Biochemist: The target is a bacterial YlxR domain-containing protein: MNKQKGKRVRHIPQRTCVGCRQINDKRELVRVVRTPEGVQIDRTGKLAGRGAYLHALRSCWIKGLKGALANALKTQLSSQDQALLESFLAELPEESELEETS

The starting binder is a nanobody of 120 residues: DVQLVESGGGLVQAGGSLRLSCAASGFTVSEASMYWGRQAPGKGREWVSFILRPLNFIAYASSVKGRFTISRDNAKNTLYLQMNNLKPEDTALYYCAKGDGTGSSWTASWGQGTQVTVSS

The predicted pose of the binder on its target:
């Protein structure tokens, strides 16, 4: 029934990926949160703080690290923050297995 | 000496279930990022699900979310993929992979795979 009204999901909040700017069910996105100790990847979705969301895709995380994440979190990324986020990026699968463009 | 041996595939009717296993040796499954991927005939490979270190972050491709569940049994050093409500489009060779932090571990570590065939 609700699908006739433009694919709105009535029970699951939607969020914008700061990398690609597309809107998705937040369960499809990785939450990154600003804390007093730095930026953290929020495994549970329950860490307190300003959050931003990215797809678990290398292309989105590359854009995130080039500035989109810092802008969304209203902070500068420390070297420790960048190392954490780059280690997560390195674990994400390459999209090129399915598409030639990156 | 990393080895990954997939098993548990087979022929199943649409709506059915299968559990795939990926027996690992040469490393500890719980200390690595682990991936399930699949390749349908005549198509490229696609990721299906993964658990990423250091936080054991779990993700699923949108086409399988809600139907597939990734898990591990540390005592058996084995990765699993529980597949429920299977559809003909899930027909593929399924393989597991171990991450090495380079972003291309998909091609370096997958084994021969296990075939899943879903009939309508």

Where do they meet?

Structural biologist: Every structure and binding outcome here is a computed prediction, with no measurement behind it. Numbering runs sequentially along each chain, without an antibody scheme. The site centres on a target helix carrying F88 and E91 and the following loop, with L92 and P93. All three of the binder's variable loops, the CDRs, touch this stretch, and CDR2 also reaches target V30, I41 and R43.

Biochemist: Take the starting binder as the incumbent, the design to beat. What happens with F to M at position 50, L to Y at 55 and N to D at 56?

Structural biologist: All are in CDR2. F50 rests against target A56 and P93, L55 touches target I41 and hydrogen-bonds through its backbone to target R43, and N56 grazes that arginine. The mutant is a predicted loss. It has no reliable pose, so contacts cannot identify the responsible substitution.

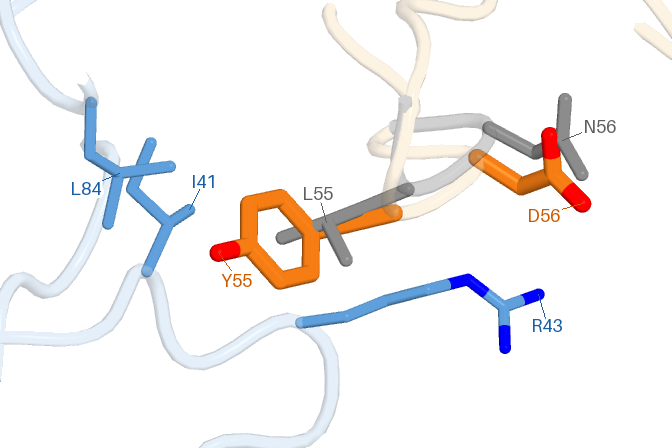
L to Y at 55 and N to D at 56 near target I41, R43 and L84, with old side chains gray, new ones orange and target residues blue. In every panel, a dashed line is a polar contact in that particular model; some don't hold up in repeat predictions, and the text doesn't count them.

Biochemist: How about S to A at position 33, T to S at 102 and S to P at 104?

Structural biologist: S33 in CDR1 hydrogen-bonds to target E91, while T102 and S104 in CDR3 skim target A90 and E94, respectively. Predicted binding is about unchanged, and the incumbent stays. The new residues make only glancing contacts, and binder L52 leaves target L92. The serine's hydrogen bond seems dispensable, unless the other substitutions compensate.

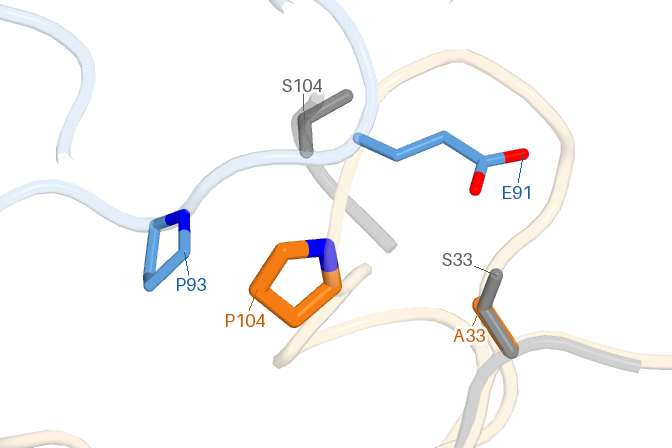
S to P at 104 and S to A at 33, overlaid near target E91 and P93.

Biochemist: And S to G at position 33 alone?

Structural biologist: That again removes the hydroxyl bonded to target E91. Predicted affinity falls, and no dependable pose emerges. Since alanine appears tolerated, the cost may come from glycine's flexibility or its missing side-chain carbon.

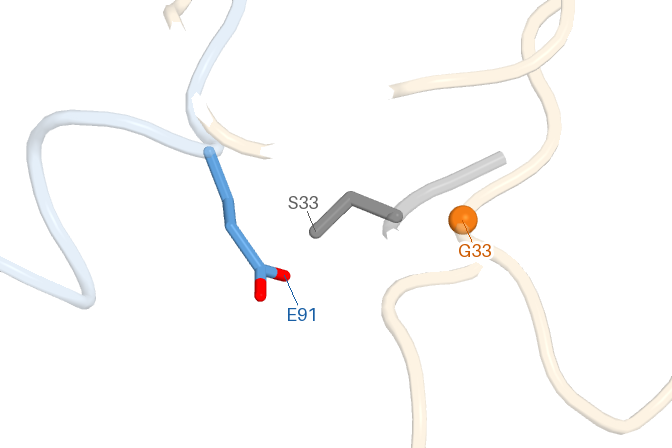
S to G at 33 beside target E91.

Biochemist: What does P to V at position 54 do?

Structural biologist: This CDR2 proline has no consistent target contact. The substitution is predicted to strengthen binding, and the mutant becomes the incumbent. V54 nestles against target F88 and E91 and forms a backbone hydrogen bond to the latter, although binder L52 loses target L92. Valine probably helps by offering both a nonpolar surface and the backbone NH that proline lacks.

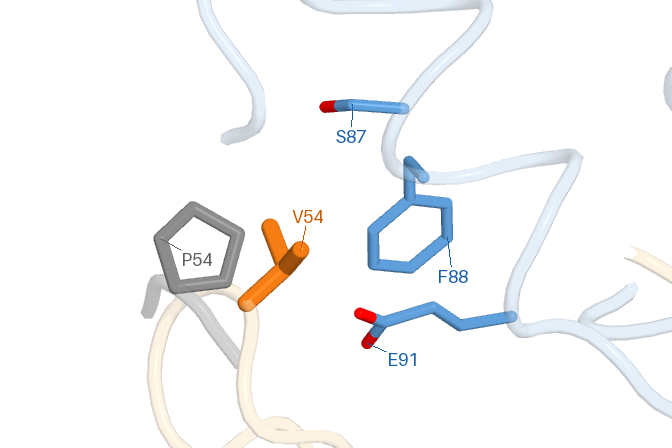
P to V at 54 near target S87, F88 and E91.

Biochemist: What about S to F at position 33 with L to F at 55?

Structural biologist: S33 bonds to target E91, and L55 lies against target I41 and R43. This mutant is far less likely to bind, by the model, and cannot be placed with confidence. A bulky ring at 33 might crowd the helix, but neither substitution is isolated.

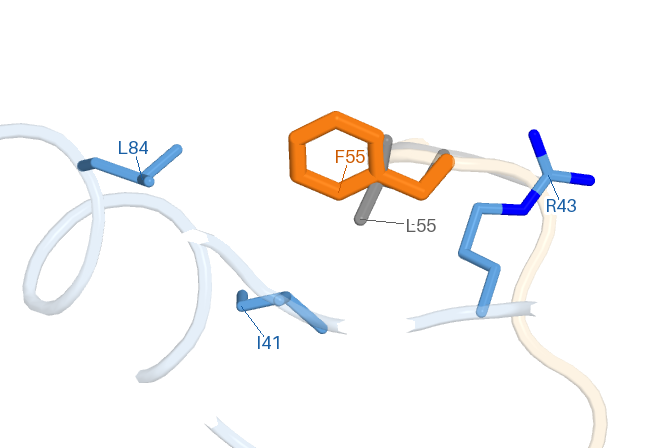
L to F at 55 near target I41, R43 and L84.

Biochemist: And L to Y at position 55 with G to Q at 103?

Structural biologist: L55 has those same partners, while G103 in CDR3 brushes target R58, A90 and E94. Predicted binding is reduced. Y55 keeps leucine's contacts and adds target L84, and Q103 remains marginal, so the contacts do not explain the loss.

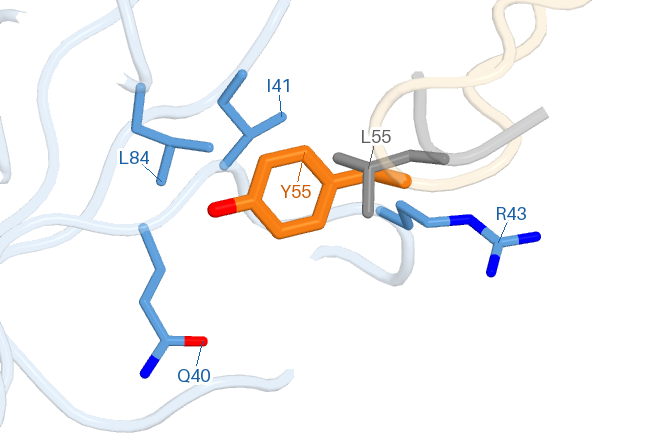
L to Y at 55 near target Q40, I41, R43 and L84.

Biochemist: How does R to M at position 53 fare?

Structural biologist: R53 in CDR2 leans on target E91, making a salt bridge and a backbone hydrogen bond. Predicted affinity holds roughly steady, so the incumbent is retained. M53 keeps only the backbone bond, suggesting that the salt bridge adds little.

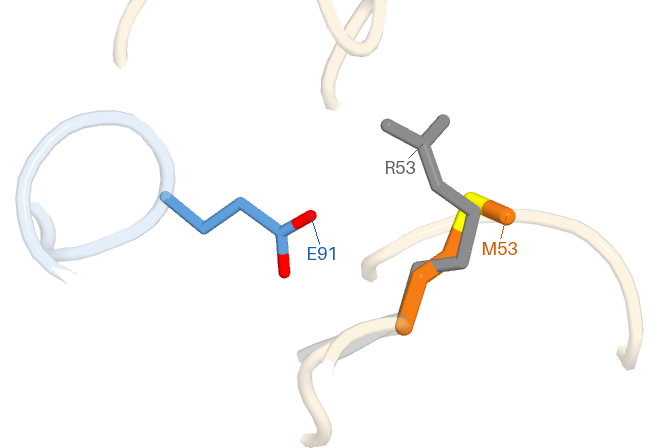
R to M at 53 beside target E91.

Biochemist: What of S to E at position 33 and Y to E at 35?

Structural biologist: Both CDR1 residues hydrogen-bond to target E91, the tyrosine to its backbone. The result is a large predicted loss, with no trustworthy pose. Two new carboxylates beside a target glutamate would plausibly repel it.

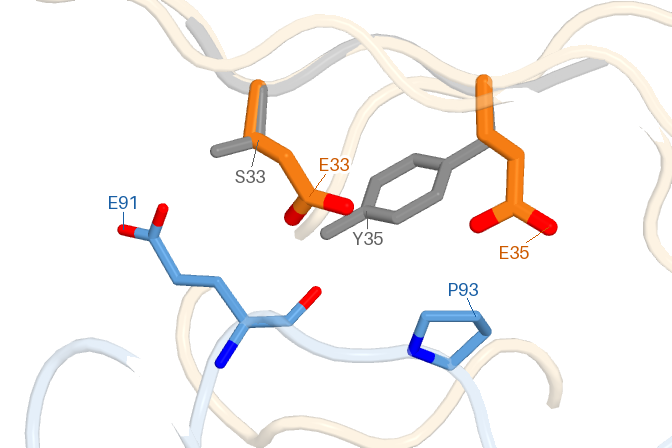
Y to E at 35 and S to E at 33, laid onto the incumbent's pose near target E91 and P93.

Biochemist: Consider R to K at position 53, T to K at 102 and G to V at 103.

Structural biologist: R53 engages target E91, T102 has no stable partner, and G103 only grazes the target. Predicted affinity rises sharply, and all three substitutions pass into the new incumbent. K53 retains the backbone bond to target E91. K102 and V103 both make backbone hydrogen bonds to target R58, V103 meets target E86, and binder W106 gains target L92. Better seating of CDR3 is the likely reason, though no single substitution can take the credit.

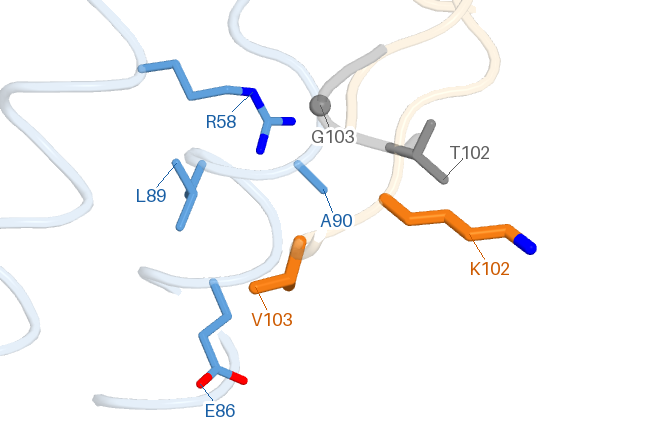
G to V at 103 and T to K at 102, overlaid near target R58, E86, L89 and A90.

Biochemist: What happens with Y to N at position 35?

Structural biologist: Y35 bonds to the backbone of target E91 and sits against target P93. The substitution is predicted to weaken binding greatly. N35 makes no lasting contact, the pose shifts, binder F50 loses target L92, and both CDR3 backbone bonds to target R58 disappear. Asparagine is probably too short to replace a tyrosine that helps orient the whole interface.

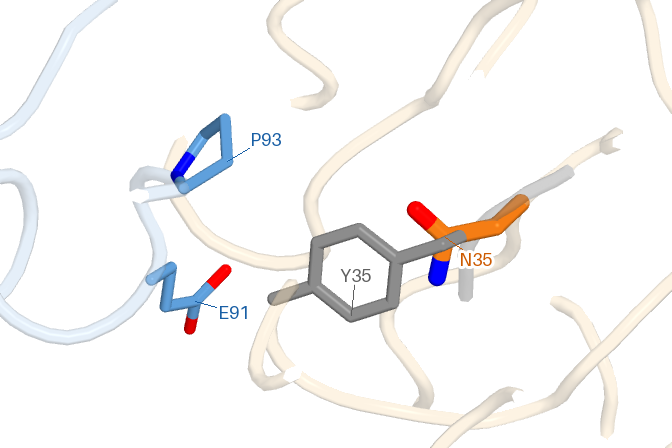
Y to N at 35 near target E91 and P93.

Biochemist: And S to T at position 33 with K to V at 102?

Structural biologist: S33 touches and bonds to target E91, while the K102 backbone bonds to target R58. Predicted affinity falls steeply. T33 keeps its hydrogen bond, but V102 merely skims target A90. Disturbed CDR3 anchoring may be responsible, although threonine's extra methyl could also matter.

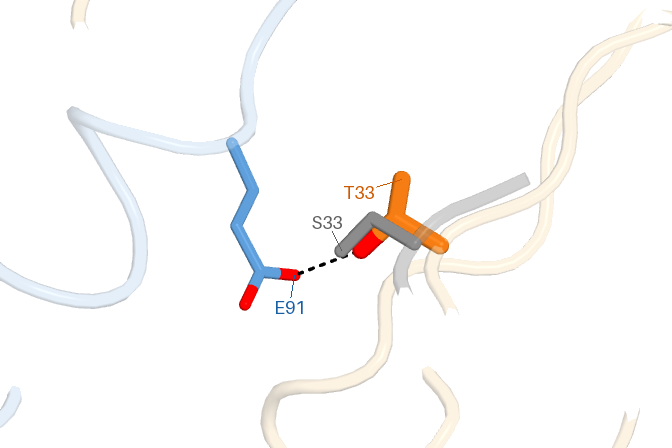
S to T at 33 beside target E91.

Biochemist: How about V to A at position 54?

Structural biologist: V54 covers target S87, F88 and E91. Predicted binding is reduced. A54 keeps the backbone bond to target E91 but packs only against F88, and binder F57 loses target I41. This suggests that valine's bulk contributes beyond its backbone.

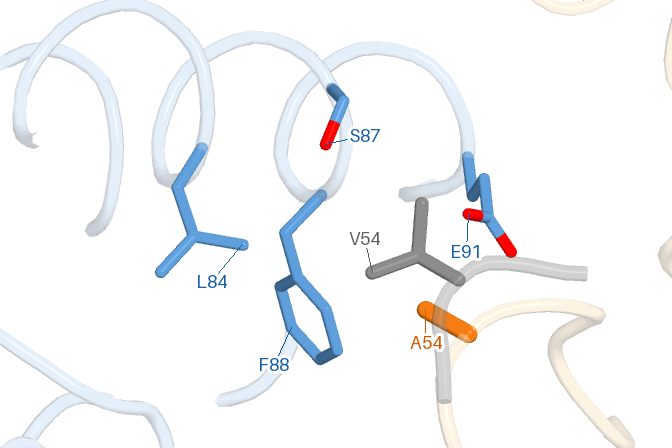
V to A at 54 near target L84, S87, F88 and E91.

Biochemist: What follows from L to E at position 55 and W to M at 106?

Structural biologist: L55 contacts target I41 and R43, and W106 in CDR3 spans target R58, E91, L92 and P93. The predicted loss is large, and the pose is uncertain. A charge beside the isoleucine, removal of the broad tryptophan ring, or both could explain it.

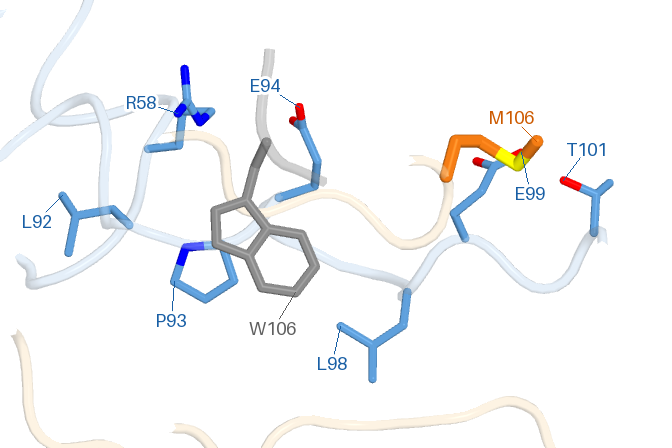
W to M at 106, laid onto the incumbent's pose near target R58, L92, P93 and L98.

Biochemist: And S to D at position 33 with L to P at 55?

Structural biologist: S33 bonds to target E91, and the L55 backbone to target R43. By the model, this mutant is much less likely to bind. Its placement is unresolved, but aspartate could repel the glutamate, and proline could distort CDR2 and disrupt its backbone bond.

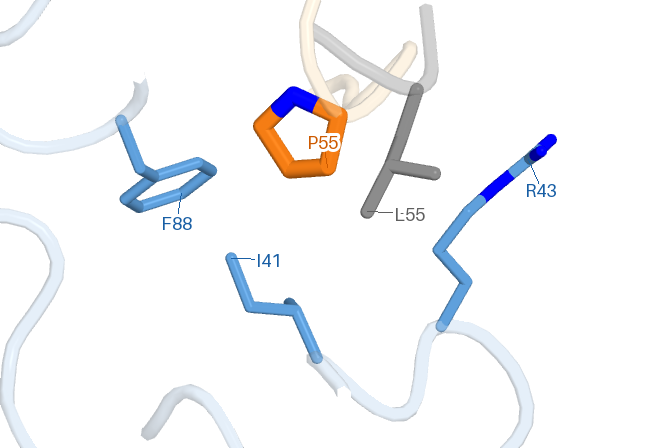
L to P at 55, laid onto the incumbent's pose near target I41, R43 and F88.

Biochemist: What about L to K at position 52, V to G at 54 and K to L at 102?

Structural biologist: L52 and V54 both press against target F88 and E91, while K102 bonds to target R58. Predicted binding is greatly reduced, with no convincing pose. Stripping nonpolar cover from the target's phenylalanine is a plausible cause, though the three effects cannot be separated.

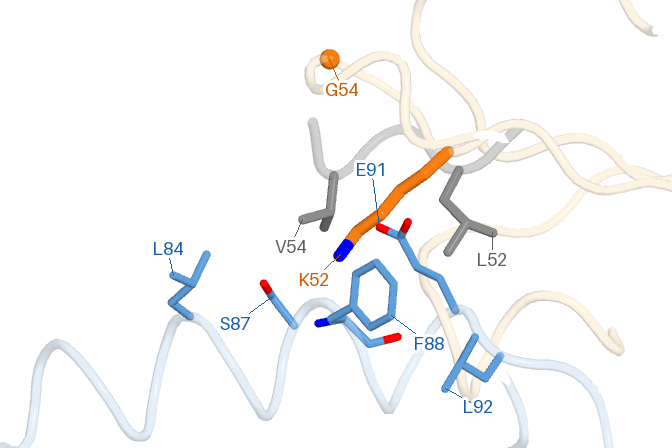
L to K at 52 and V to G at 54, laid onto the incumbent's pose near target S87, F88, E91 and L92.

Biochemist: How do F to Y at position 57 and S to K at 105 fare?

Structural biologist: F57 in CDR2 lies against target V30, I41, R43 and F88, and S105 in CDR3 brushes target R58 and E94. The pair gives a predicted gain and is carried into the incumbent. Y57 keeps the same partners and K105 only grazes target R58, so the contacts leave the gain unexplained. Lysine might suit the acidic target loop nearby.

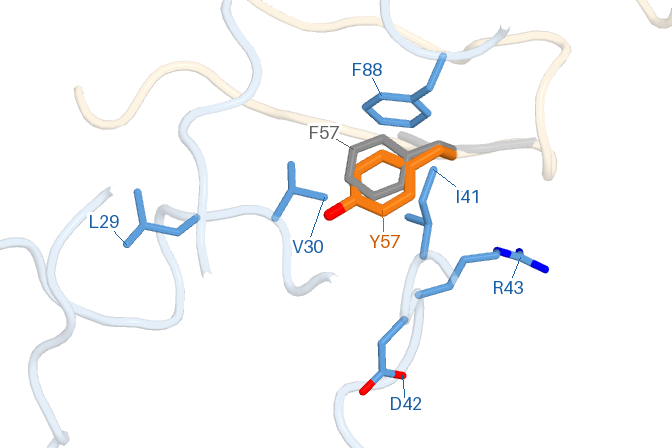
F to Y at 57 near target V30, I41, R43 and F88.

Biochemist: And Y to D at position 57 with K to I at 102?

Structural biologist: Y57 covers that largely nonpolar patch, and the K102 backbone bonds to target R58. Predicted affinity falls a long way. D57 retains only target F88, although binder N56 gains a backbone bond to target R43. Because I102 keeps its bond, the missing ring is the likelier cause, but losing lysine's charge may contribute.

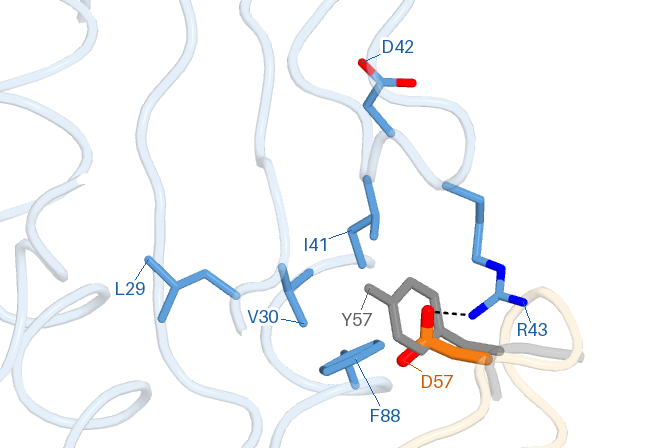
Y to D at 57 near target V30, I41, R43 and F88.

Biochemist: What happens with Y to F at position 35, F to W at 50 and L to R at 52?

Structural biologist: Y35 engages target E91 and P93, F50 meets target L92 and P93, and L52 touches target F88 and E91. Together the substitutions are predicted to weaken binding severely, leaving no reliable pose. The missing hydroxyl, larger ring and new charge could each disturb this closely fitted region.

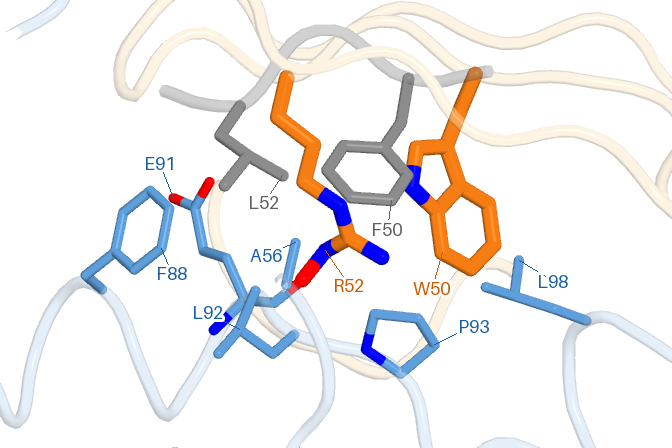
L to R at 52 and F to W at 50 near target F88, E91, L92 and P93.

Biochemist: Which design ranks highest overall?

Structural biologist: The incumbent carrying K53, V54, Y57, K102, V103 and K105, whose predicted binding is far better than the starting binder's: DVQLVESGGGLVQAGGSLRLSCAASGFTVSEASMYWGRQAPGKGREWVSFILKVLNYIAYASSVKGRFTISRDNAKNTLYLQMNNLKPEDTALYYCAKGDGKVSKWTASWGQGTQVTVSS

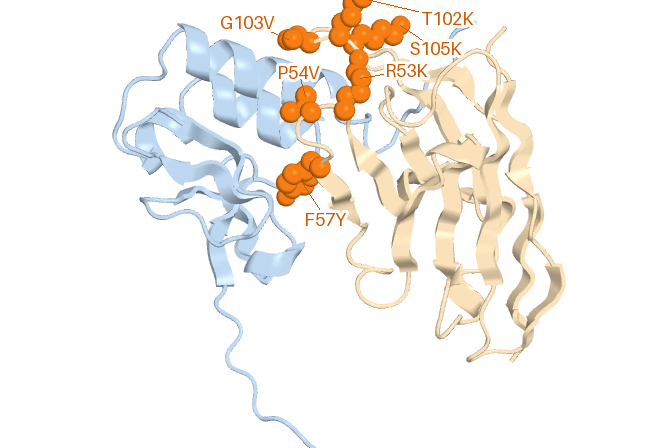
The whole complex, with the target pale blue, the binder pale orange and side chains that differ from the start as orange spheres.

Biochemist: So what does this target want from a binder?

Structural biologist: The predictions favor nonpolar and aromatic side chains around target F88 and P93, supported by hydrogen bonds involving the backbone. Single substitutions give the clearest evidence: tyrosine at binder position 35, reaching target E91 and P93, and valine at 54, against the helix. Position 33 appears to suit serine or perhaps alanine, but not glycine, while 53 can do without its salt bridge.

Combined substitutions support the rest less directly. They favor keeping binder F50, L52, L55 and W106, an aromatic ring at 57 over target V30 and I41, and a CDR3 with K102 and V103, whose backbone holds target R58. Binder K105 accompanies a predicted gain without a clear role.

The predictions disfavor shrinking binder residues 35 or 54, and mutants that put acidic groups beside target E91, charges on the nonpolar patches, or extra bulk at 33 or 55.